# Mutating a nanobody against an iron-molybdenum cofactor biosynthesis domain

The target is a dinitrogenase iron-molybdenum cofactor biosynthesis domain-containing protein, possibly just one domain of it.

Target sequence: MSTEKFKTAFIAYVPDAEPQRDKCKIETSLYELTSILVKDEDQAIEVCQELVKQGIHSIILCPGFTHKTIGKIIEATGEKVGISVARGDDKSTKIALKAMEEAGWFKEKSKE

The binder is a nanobody, numbered sequentially along its chain rather than by an antibody scheme.

Starting design: QVQLVESGGGLVQAGGSLRLSCAASGSIGFIYRMGWYRQAPGKQRELVAAIYSNGYTDYADSVKGRFTISRDNAKNTVYLQMNSLKPGDTAVYYCNLLARNRGEYDRYWGQGTQVTVSS

A model of the two together, with the target as the first chain:
């Protein structure tokens, strides 16, 4: 029997994240999931590059990643890892957005 | 830097129609929601209509069936078609954008456009 697990990571944008602190791992006999929070694109790219060095097979990005950022991650990881992006395709997406607003996610940008 | 420019407001008789436009310019990252709020004198600003990144729309109960929000993705422009206008729709209408740009979660407001519905 193979002892090598399928290793994945989930990367989420959180405004106050510190990826060295804000991570966790869930394991079974077949599978590893590492969840890591990042606050910006630079951290996301750095975290993804480090995950490749650690032997990650697949990275799942949260819905807030743009096509431009996804392209940068694919290039930065040398196409050595699978890249997937989570989608919010239904009406329930507004529920999450309202919760983010209430939690203080969004800064007011004055028109001034 | 993102700017929102509204147009299309004005004075209209009750029962009439107006079409508001809001063009977003500048470097815009991921757009979570574009929409319209309104504020009448002495009242709190309220959400009127919103369109989400996945195309889902939401409306205040008071405007359902009369107002339609739409978006032109190529122009980063949102429209509010307002039909069967009532005096109670009189307010300053503000365009609103929720976006994420390079790690910043930002809310932008337009300058507002006055809509006045006369009896």
């Amino acid at each position: 029997m193979s002892t090598e697990k399928f290793k994945t990571a989930f990367i989420a944008y959180v405004p106050d994240a510190e990826p060295q602190r804000d991570k966790c791992k869930i394991e079974t006999s077949l599978y590893e999931l590492t969840s890591i929070l990042v606050k910006d694109e630079d951290q996301a790219i750095e975290v993804c590059q480090e995950l490749v060095k650690q032997g990650i097979h697949s990275i799942i990005l949260c819905p807030g990643f743009t096509h431009k950022t996804i392209g940068k991650i694919i290039e930065a990881t040398g196409e050595k890892v699978g890249i997937s992006v989570a989608r919010g395709d239904d009406k329930s997406t507004k529920i999450a957005l309202k919760a983010m607003e209430e939690a203080g996610w969004f800064k007011e940008k004055s028109k001034e | 830097q993102v700017q929102l420019v509204e147009s299309g407001g004005g004075l209209v008789q009750a029962g009439g129609s107006l079409r508001l436009s809001c063009a977003a310019s500048g470097s815009i990252g991921f757009i979570y929601r574009m929409g319209w709020y309104r504020q009448a004198p002495g009242k709190q600003r309220e959400l009127v209509a919103a369109i989400y990144s996945n195309g889902y729309t939401d409306y205040a109960d008071s405007v359902k069936g009369r107002f339609t929000i739409s978006r032109d993705n190529a122009k980063n422009t949102v429209y509010l078609q307002m039909n069967s206008l009532k005096p109670g729709d009189t307010a300053v209408y503000y365009c609103n954008l929720l976006a994420r740009n390079r790690g910043e979660y930002d809310r932008y407001w337009g300058q507002g456009t006055q809509v006045t519905v006369s009896s």

The site centres on a target helix bearing Lys94, Leu97, Met100 and Glu101, and on the tail that follows, with Trp105, Phe106 and a run of lysines and glutamates. Tyr13 and the loops around Glu41, Gly64 and Asp90 border it. All structures and binding changes here are computed, not measured. Each round mutates the working design, the best binder so far.

## Round 1: p.Arg107Trp

After p.Arg107Trp, how well does this binder bind?

Prediction: Probably far less well than before. The binder's Arg107, in CDR3, forms salt bridges with target Glu101 and Glu108 and backbone hydrogen bonds with target Lys107 and Lys109. Bulky, neutral tryptophan cannot replace that charge, which may explain the loss, although the variant's pose is too uncertain to read. Arginine stays.

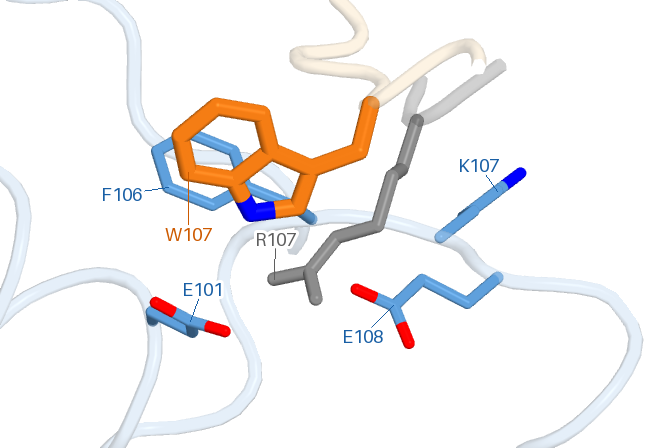
Binder p.Arg107Trp with target Glu101, Phe106, Lys107 and Glu108; close-ups show the old side chain gray, the new one orange and target residues blue. The close-ups each come from a single predicted structure, whose polar contacts are dashed; only those that persist from model to model count as bonds in the text.

## Round 2: p.Asp106Glu

Is the p.Asp106Glu variant likely to gain or lose affinity for the target?

Prediction: Likely neither; affinity probably holds. In CDR3, Asp106 rests against target Lys109 and forms a salt bridge with it. The longer glutamate keeps the contact without the bridge, suggesting that this charge pair contributes little. The mutation is not kept.

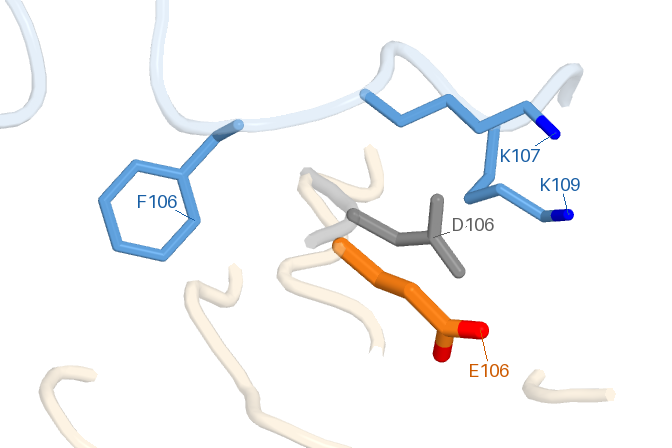
Binder p.Asp106Glu beside target Phe106, Lys107 and Lys109.

## Round 3: p.Tyr56Lys

Does p.Tyr56Lys reduce the binder's affinity for the target?

Prediction: No, affinity seems steady. The CDR2 residue Tyr56 lies against target Lys91, whereas lysine hydrogen-bonds to that residue's backbone. Elsewhere, CDR3 loses packing against target Tyr13 and Pro15. The ring appears replaceable in this design, but with no gain the working design stands.

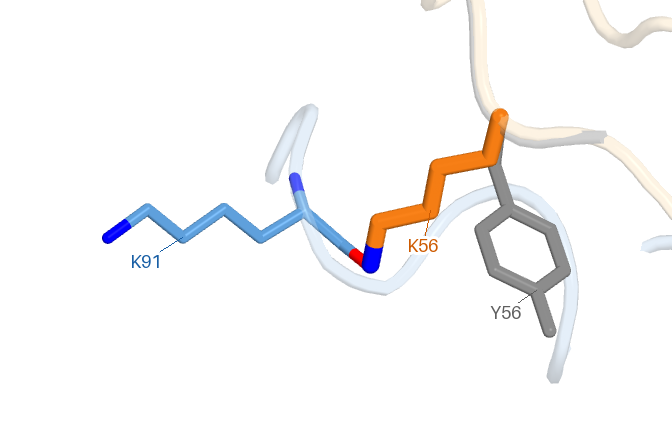
Binder p.Tyr56Lys near target Lys91, with the old binder laid onto the new pose.

## Round 4: p.Tyr56Glu/p.Asp58Ser

How well does the binder bind after p.Tyr56Glu/p.Asp58Ser?

Prediction: Probably about as well as before. Position 56 shifts its contact from target Lys91 to Lys94, while its CDR2 neighbour at 58 gives up a salt bridge to Lys94 and makes no lasting contact as serine. The new acid may compensate for the one removed, but their effects cannot be separated. Neither is kept.

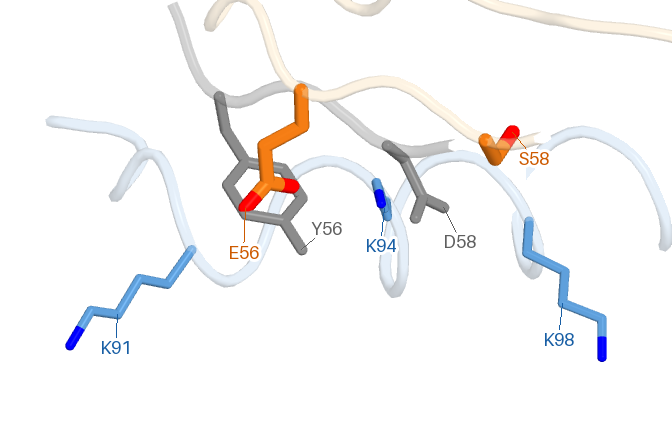
Binder p.Tyr56Glu/p.Asp58Ser with target Lys91, Lys94 and Lys98.

## Round 5: p.Arg107Leu

Would p.Arg107Leu be expected to raise or lower affinity?

Prediction: It is likely to lower affinity. Leucine is smaller than tryptophan, yet it too leaves the binder without a reliable pose. That points toward the missing charge beside target Glu101 and Glu108, rather than bulk alone. Arg107 is retained.

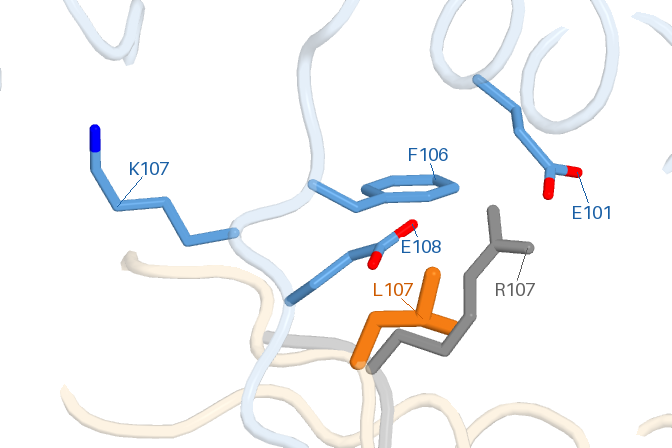
Binder p.Arg107Leu among target Glu101, Phe106, Lys107 and Glu108.

## Round 6: p.Tyr32Phe

Does p.Tyr32Phe weaken binding?

Prediction: No, affinity seems to increase greatly. In CDR1, both rings sit against target Leu97, Met100 and Phe106. Phenylalanine lacks only the hydroxyl, which is plausibly costly to bury in such a hydrophobic patch. The binder's Tyr52 and Asn54 also gain packing on target Thr93, and Asn54 on Gly88, though binder Tyr105 loses touch with Met100. This becomes the working design.

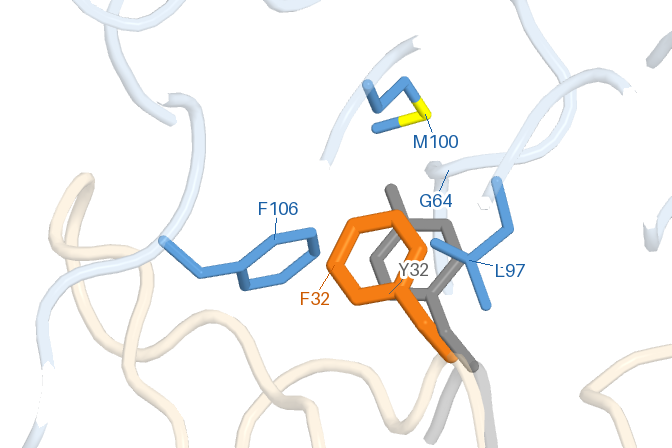
Binder p.Tyr32Phe with target Gly64, Leu97, Met100 and Phe106.

## Round 7: p.Tyr56Gln

With p.Tyr56Gln in place, how well does the binder bind?

Prediction: Probably far less well than before. In the Phe32 design, binder Tyr56 spreads across target Asp90, Lys91 and Lys94. Glutamine offers only a hydrogen bond to the Lys91 backbone, and CDR1 loses contacts with target Gly64, Thr66 and Met100, despite gains elsewhere. The ring's broader footing may explain why it matters more now than in rounds 3 and 4. Tyrosine stays.

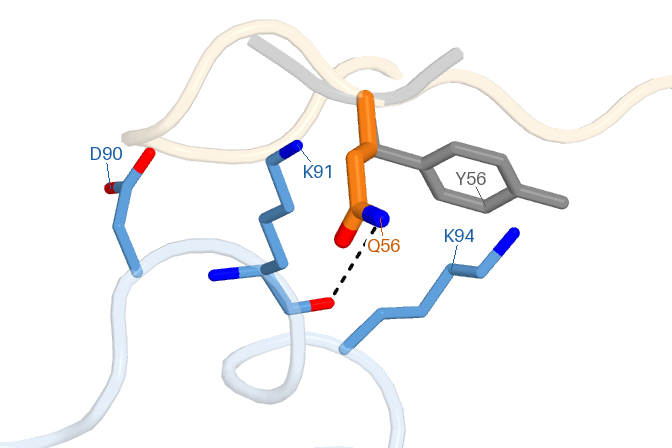
Binder p.Tyr56Gln near target Asp90, Lys91 and Lys94, with the old binder laid onto the new pose.

## Round 8: p.Tyr52Leu/p.Leu98Phe

Is the p.Tyr52Leu/p.Leu98Phe variant likely to gain or lose affinity?

Prediction: Likely to lose a great deal. Tyr52 in CDR2 covers target Thr93, Lys94 and Leu97, while Leu98 in CDR3 meets target Leu97, Glu101 and Phe106. Shrinking one and enlarging the other may spoil the fit along the helix, but no dependable pose emerges and neither mutation can be blamed alone. Both are dropped.

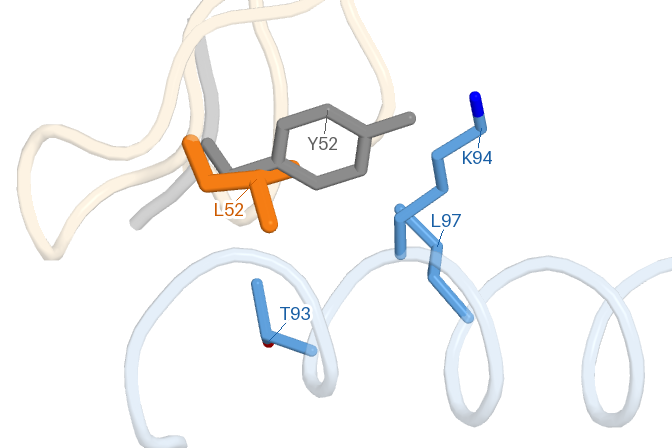
Binder p.Tyr52Leu with target Thr93, Lys94 and Leu97, the variant laid onto the earlier design's pose.

## Round 9: p.Tyr105Asp

Does p.Tyr105Asp reduce affinity for the target?

Prediction: Yes, affinity seems to decrease. The binder's Tyr105, in CDR3, nestles against target Pro15, Trp105 and Phe106. Aspartate keeps the two aromatic contacts and a backbone bond to target Lys107, and adds a hydrogen bond to Trp105, but loses Pro15. A small, charged group probably suits this nonpolar surface less well than a ring. It is not adopted.

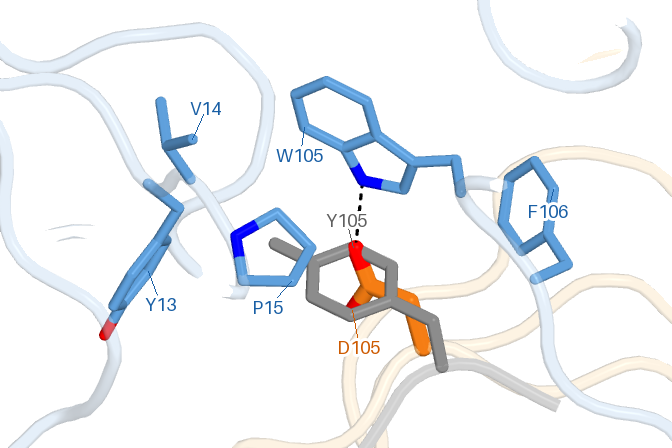
Binder p.Tyr105Asp with target Tyr13, Val14, Pro15, Trp105 and Phe106.

## Round 10: p.Tyr56Leu/p.Tyr108Arg

After p.Tyr56Leu/p.Tyr108Arg, how well does this binder bind?

Prediction: Probably much less well. Leucine at 56 keeps target Lys94 but loses Asp90 and Lys91, and binder Asn54 lets go of target Gly88. In CDR3, arginine lies against target Lys109 as Tyr108 does, but brings like charges together. Lost packing, repulsion or both could be responsible. The working design is unchanged.

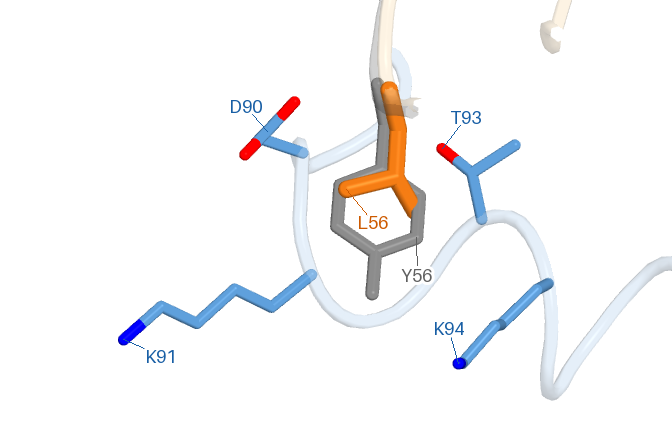
Binder p.Tyr56Leu beside target Asp90, Lys91, Thr93 and Lys94.

## Round 11: p.Arg107Leu

In the Phe32 design, is p.Arg107Leu likely to raise or lower affinity?

Prediction: Likely to lower it sharply. Leucine again removes the charge that pairs with target Glu101 and Glu108, and again the binder cannot be placed with confidence. The improvement in CDR1 apparently does not make those salt bridges dispensable. Arg107 remains.

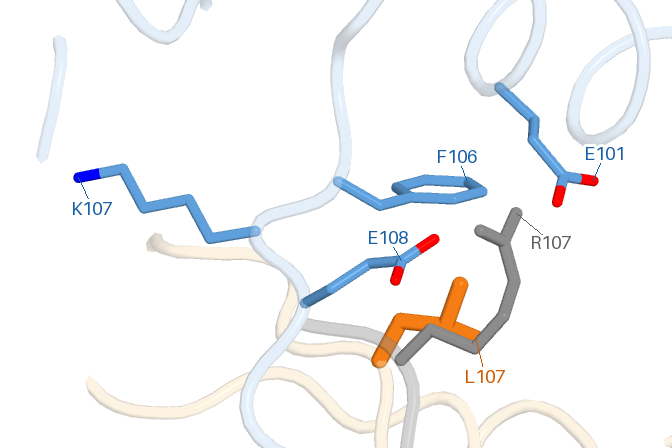
Binder p.Arg107Leu with target Glu101, Phe106, Lys107 and Glu108.

## Round 12: p.Tyr56Met

Does p.Tyr56Met cost the binder affinity?

Prediction: Yes, affinity seems to fall. Methionine preserves the contacts with target Lys91 and Lys94 but not Asp90, and binder Asn54 stops packing against target Gly88. The loss is milder than with glutamine, consistent with a flexible, nonpolar chain covering part of the ring's footprint. The mutation is set aside.

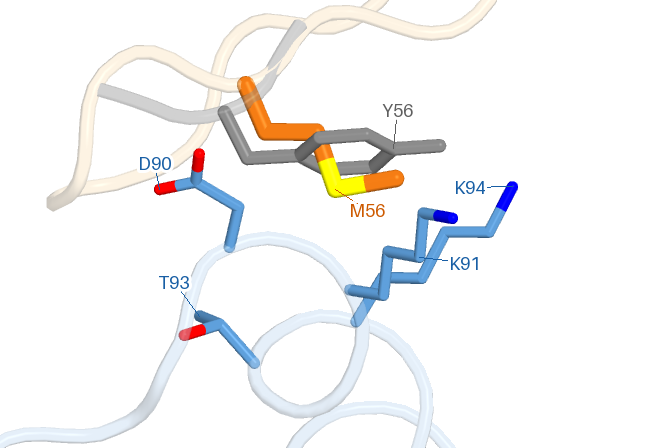
Binder p.Tyr56Met beside target Asp90, Lys91, Thr93 and Lys94.

## Round 13: p.Arg100Asn

How well does the binder bind after p.Arg100Asn?

Prediction: Probably better than before. Arg100 in CDR3 touches target Tyr13 and hydrogen-bonds to the backbone of target Gly64; asparagine keeps only the Tyr13 contact. Binder Phe32 now reaches target Pro63 and Gly64, and binder Arg102 gains a backbone bond to target Glu41, although CDR1 loses Thr66 and Met100. The shorter side chain may leave its neighbours room to settle. Asn100 joins the working design.

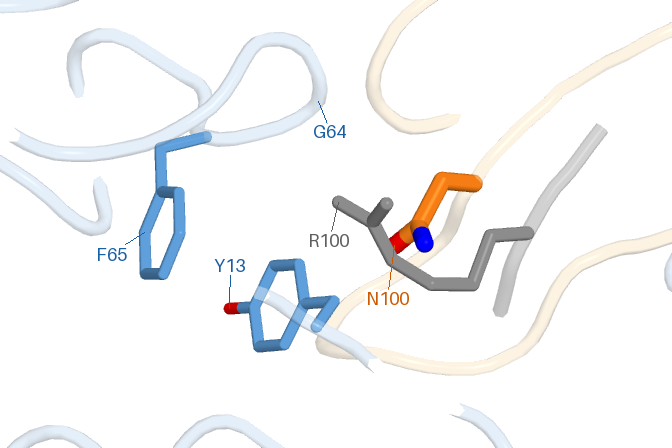
Binder p.Arg100Asn with target Tyr13, Gly64 and Phe65.

## Round 14: p.Arg107Lys

Should the p.Arg107Lys variant gain or lose affinity?

Prediction: Likely neither; affinity probably holds. Lysine keeps the salt bridges to target Glu101 and Glu108 and the backbone bonds to the tail, and also touches target Phe106. Set beside tryptophan and leucine, this suggests that the position needs a long, positively charged side chain. With no clear gain, arginine stays.

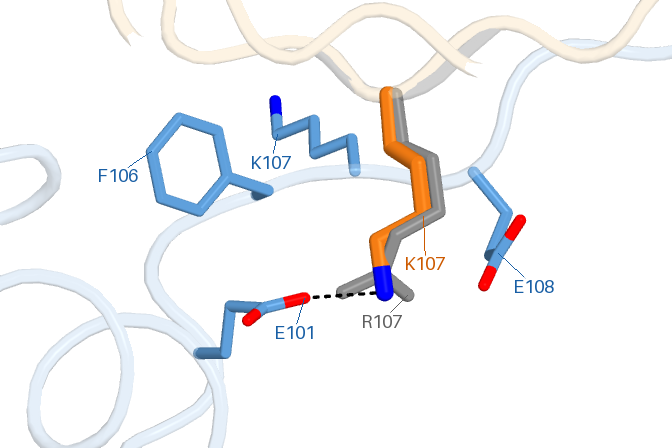
Binder p.Arg107Lys among target Glu101, Phe106, Lys107 and Glu108.

## Round 15: p.Leu98Lys

Does p.Leu98Lys reduce the binder's affinity?

Prediction: Yes, affinity seems to decrease. Lysine still contacts target Glu101 and Phe106 but loses Leu97. It forms a salt bridge with Glu101 while binder Arg33 loses its own, so the design appears to give up hydrophobic packing merely to exchange one charge pair for another. Leu98 is retained.

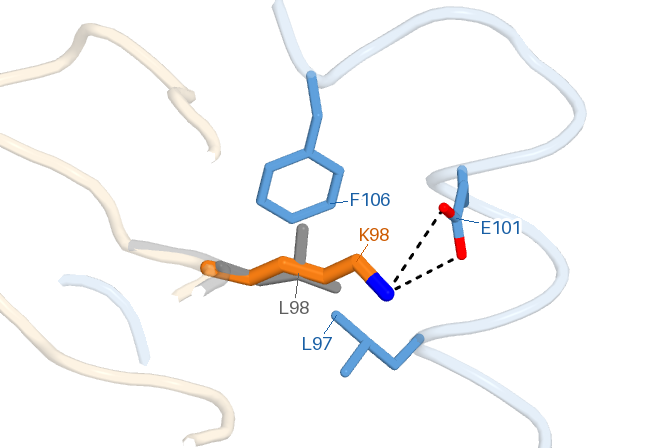
Binder p.Leu98Lys with target Leu97, Glu101 and Phe106.

## Round 16: p.Ala99Gln/p.Asp106Asn

After p.Ala99Gln/p.Asp106Asn, how well does this binder bind?

Prediction: Probably better than before. CDR3 position 99 only grazes target Phe106, whether alanine or glutamine. Asn106 stays against target Lys109 without aspartate's salt bridge, while binder Glu104 gains packing and a salt bridge with target Lys107. That new pairing may help, but the contacts do not show which mutation is responsible. Both are carried forward.

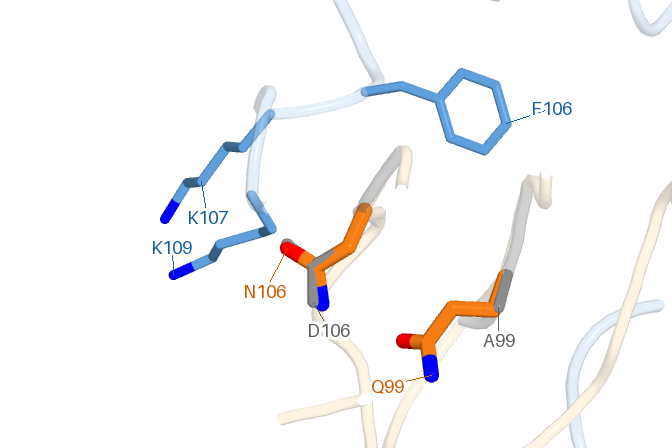
Binder p.Ala99Gln/p.Asp106Asn with target Phe106, Lys107 and Lys109.

## The resulting design

The best design overall is p.Tyr32Phe/p.Ala99Gln/p.Arg100Asn/p.Asp106Asn. It is predicted to bind far better than the starting nanobody, and its interface is modelled with confidence.

Final sequence: QVQLVESGGGLVQAGGSLRLSCAASGSIGFIFRMGWYRQAPGKQRELVAAIYSNGYTDYADSVKGRFTISRDNAKNTVYLQMNSLKPGDTAVYYCNLLQNNRGEYNRYWGQGTQVTVSS

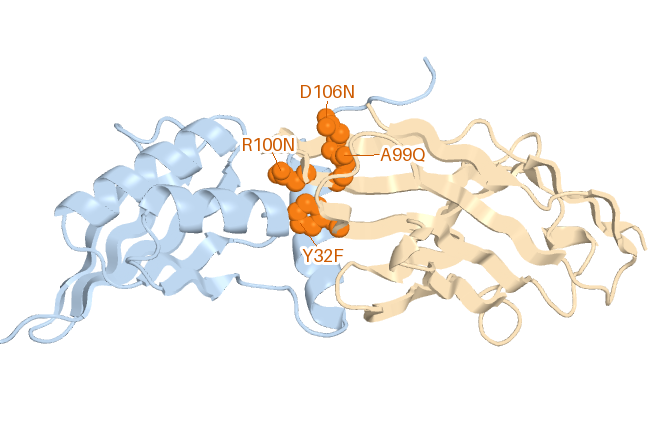
The whole final complex, with the target pale blue, the binder pale orange and side chains that differ from the start as orange spheres.

## What does this target want from a binder?

The predictions favor nonpolar side chains against target Leu97 and Phe106: phenylalanine over tyrosine at binder position 32, and leucine over lysine at 98. They also favor arginine or lysine at binder position 107, paired with target Glu101 and Glu108 while its backbone bonds to the tail.

Around that core, the preferred binder keeps Tyr105 against target Pro15 and Trp105 and, once Phe32 is present, Tyr56 across target Asp90, Lys91 and Lys94. Binder Tyr52 and Tyr108 remain too, though each is replaced only within an unfavorable pair. Compact, neutral asparagine is favored over arginine at binder position 100, and Gln99 with Asn106 is favored as a pair, so the salt bridge to target Lys109 appears expendable.

The changes to avoid, by these predictions, are hydrophobic replacements at binder position 107, lysine at 98, aspartate at 105, and loss of the ring at 56 in a Phe32 design.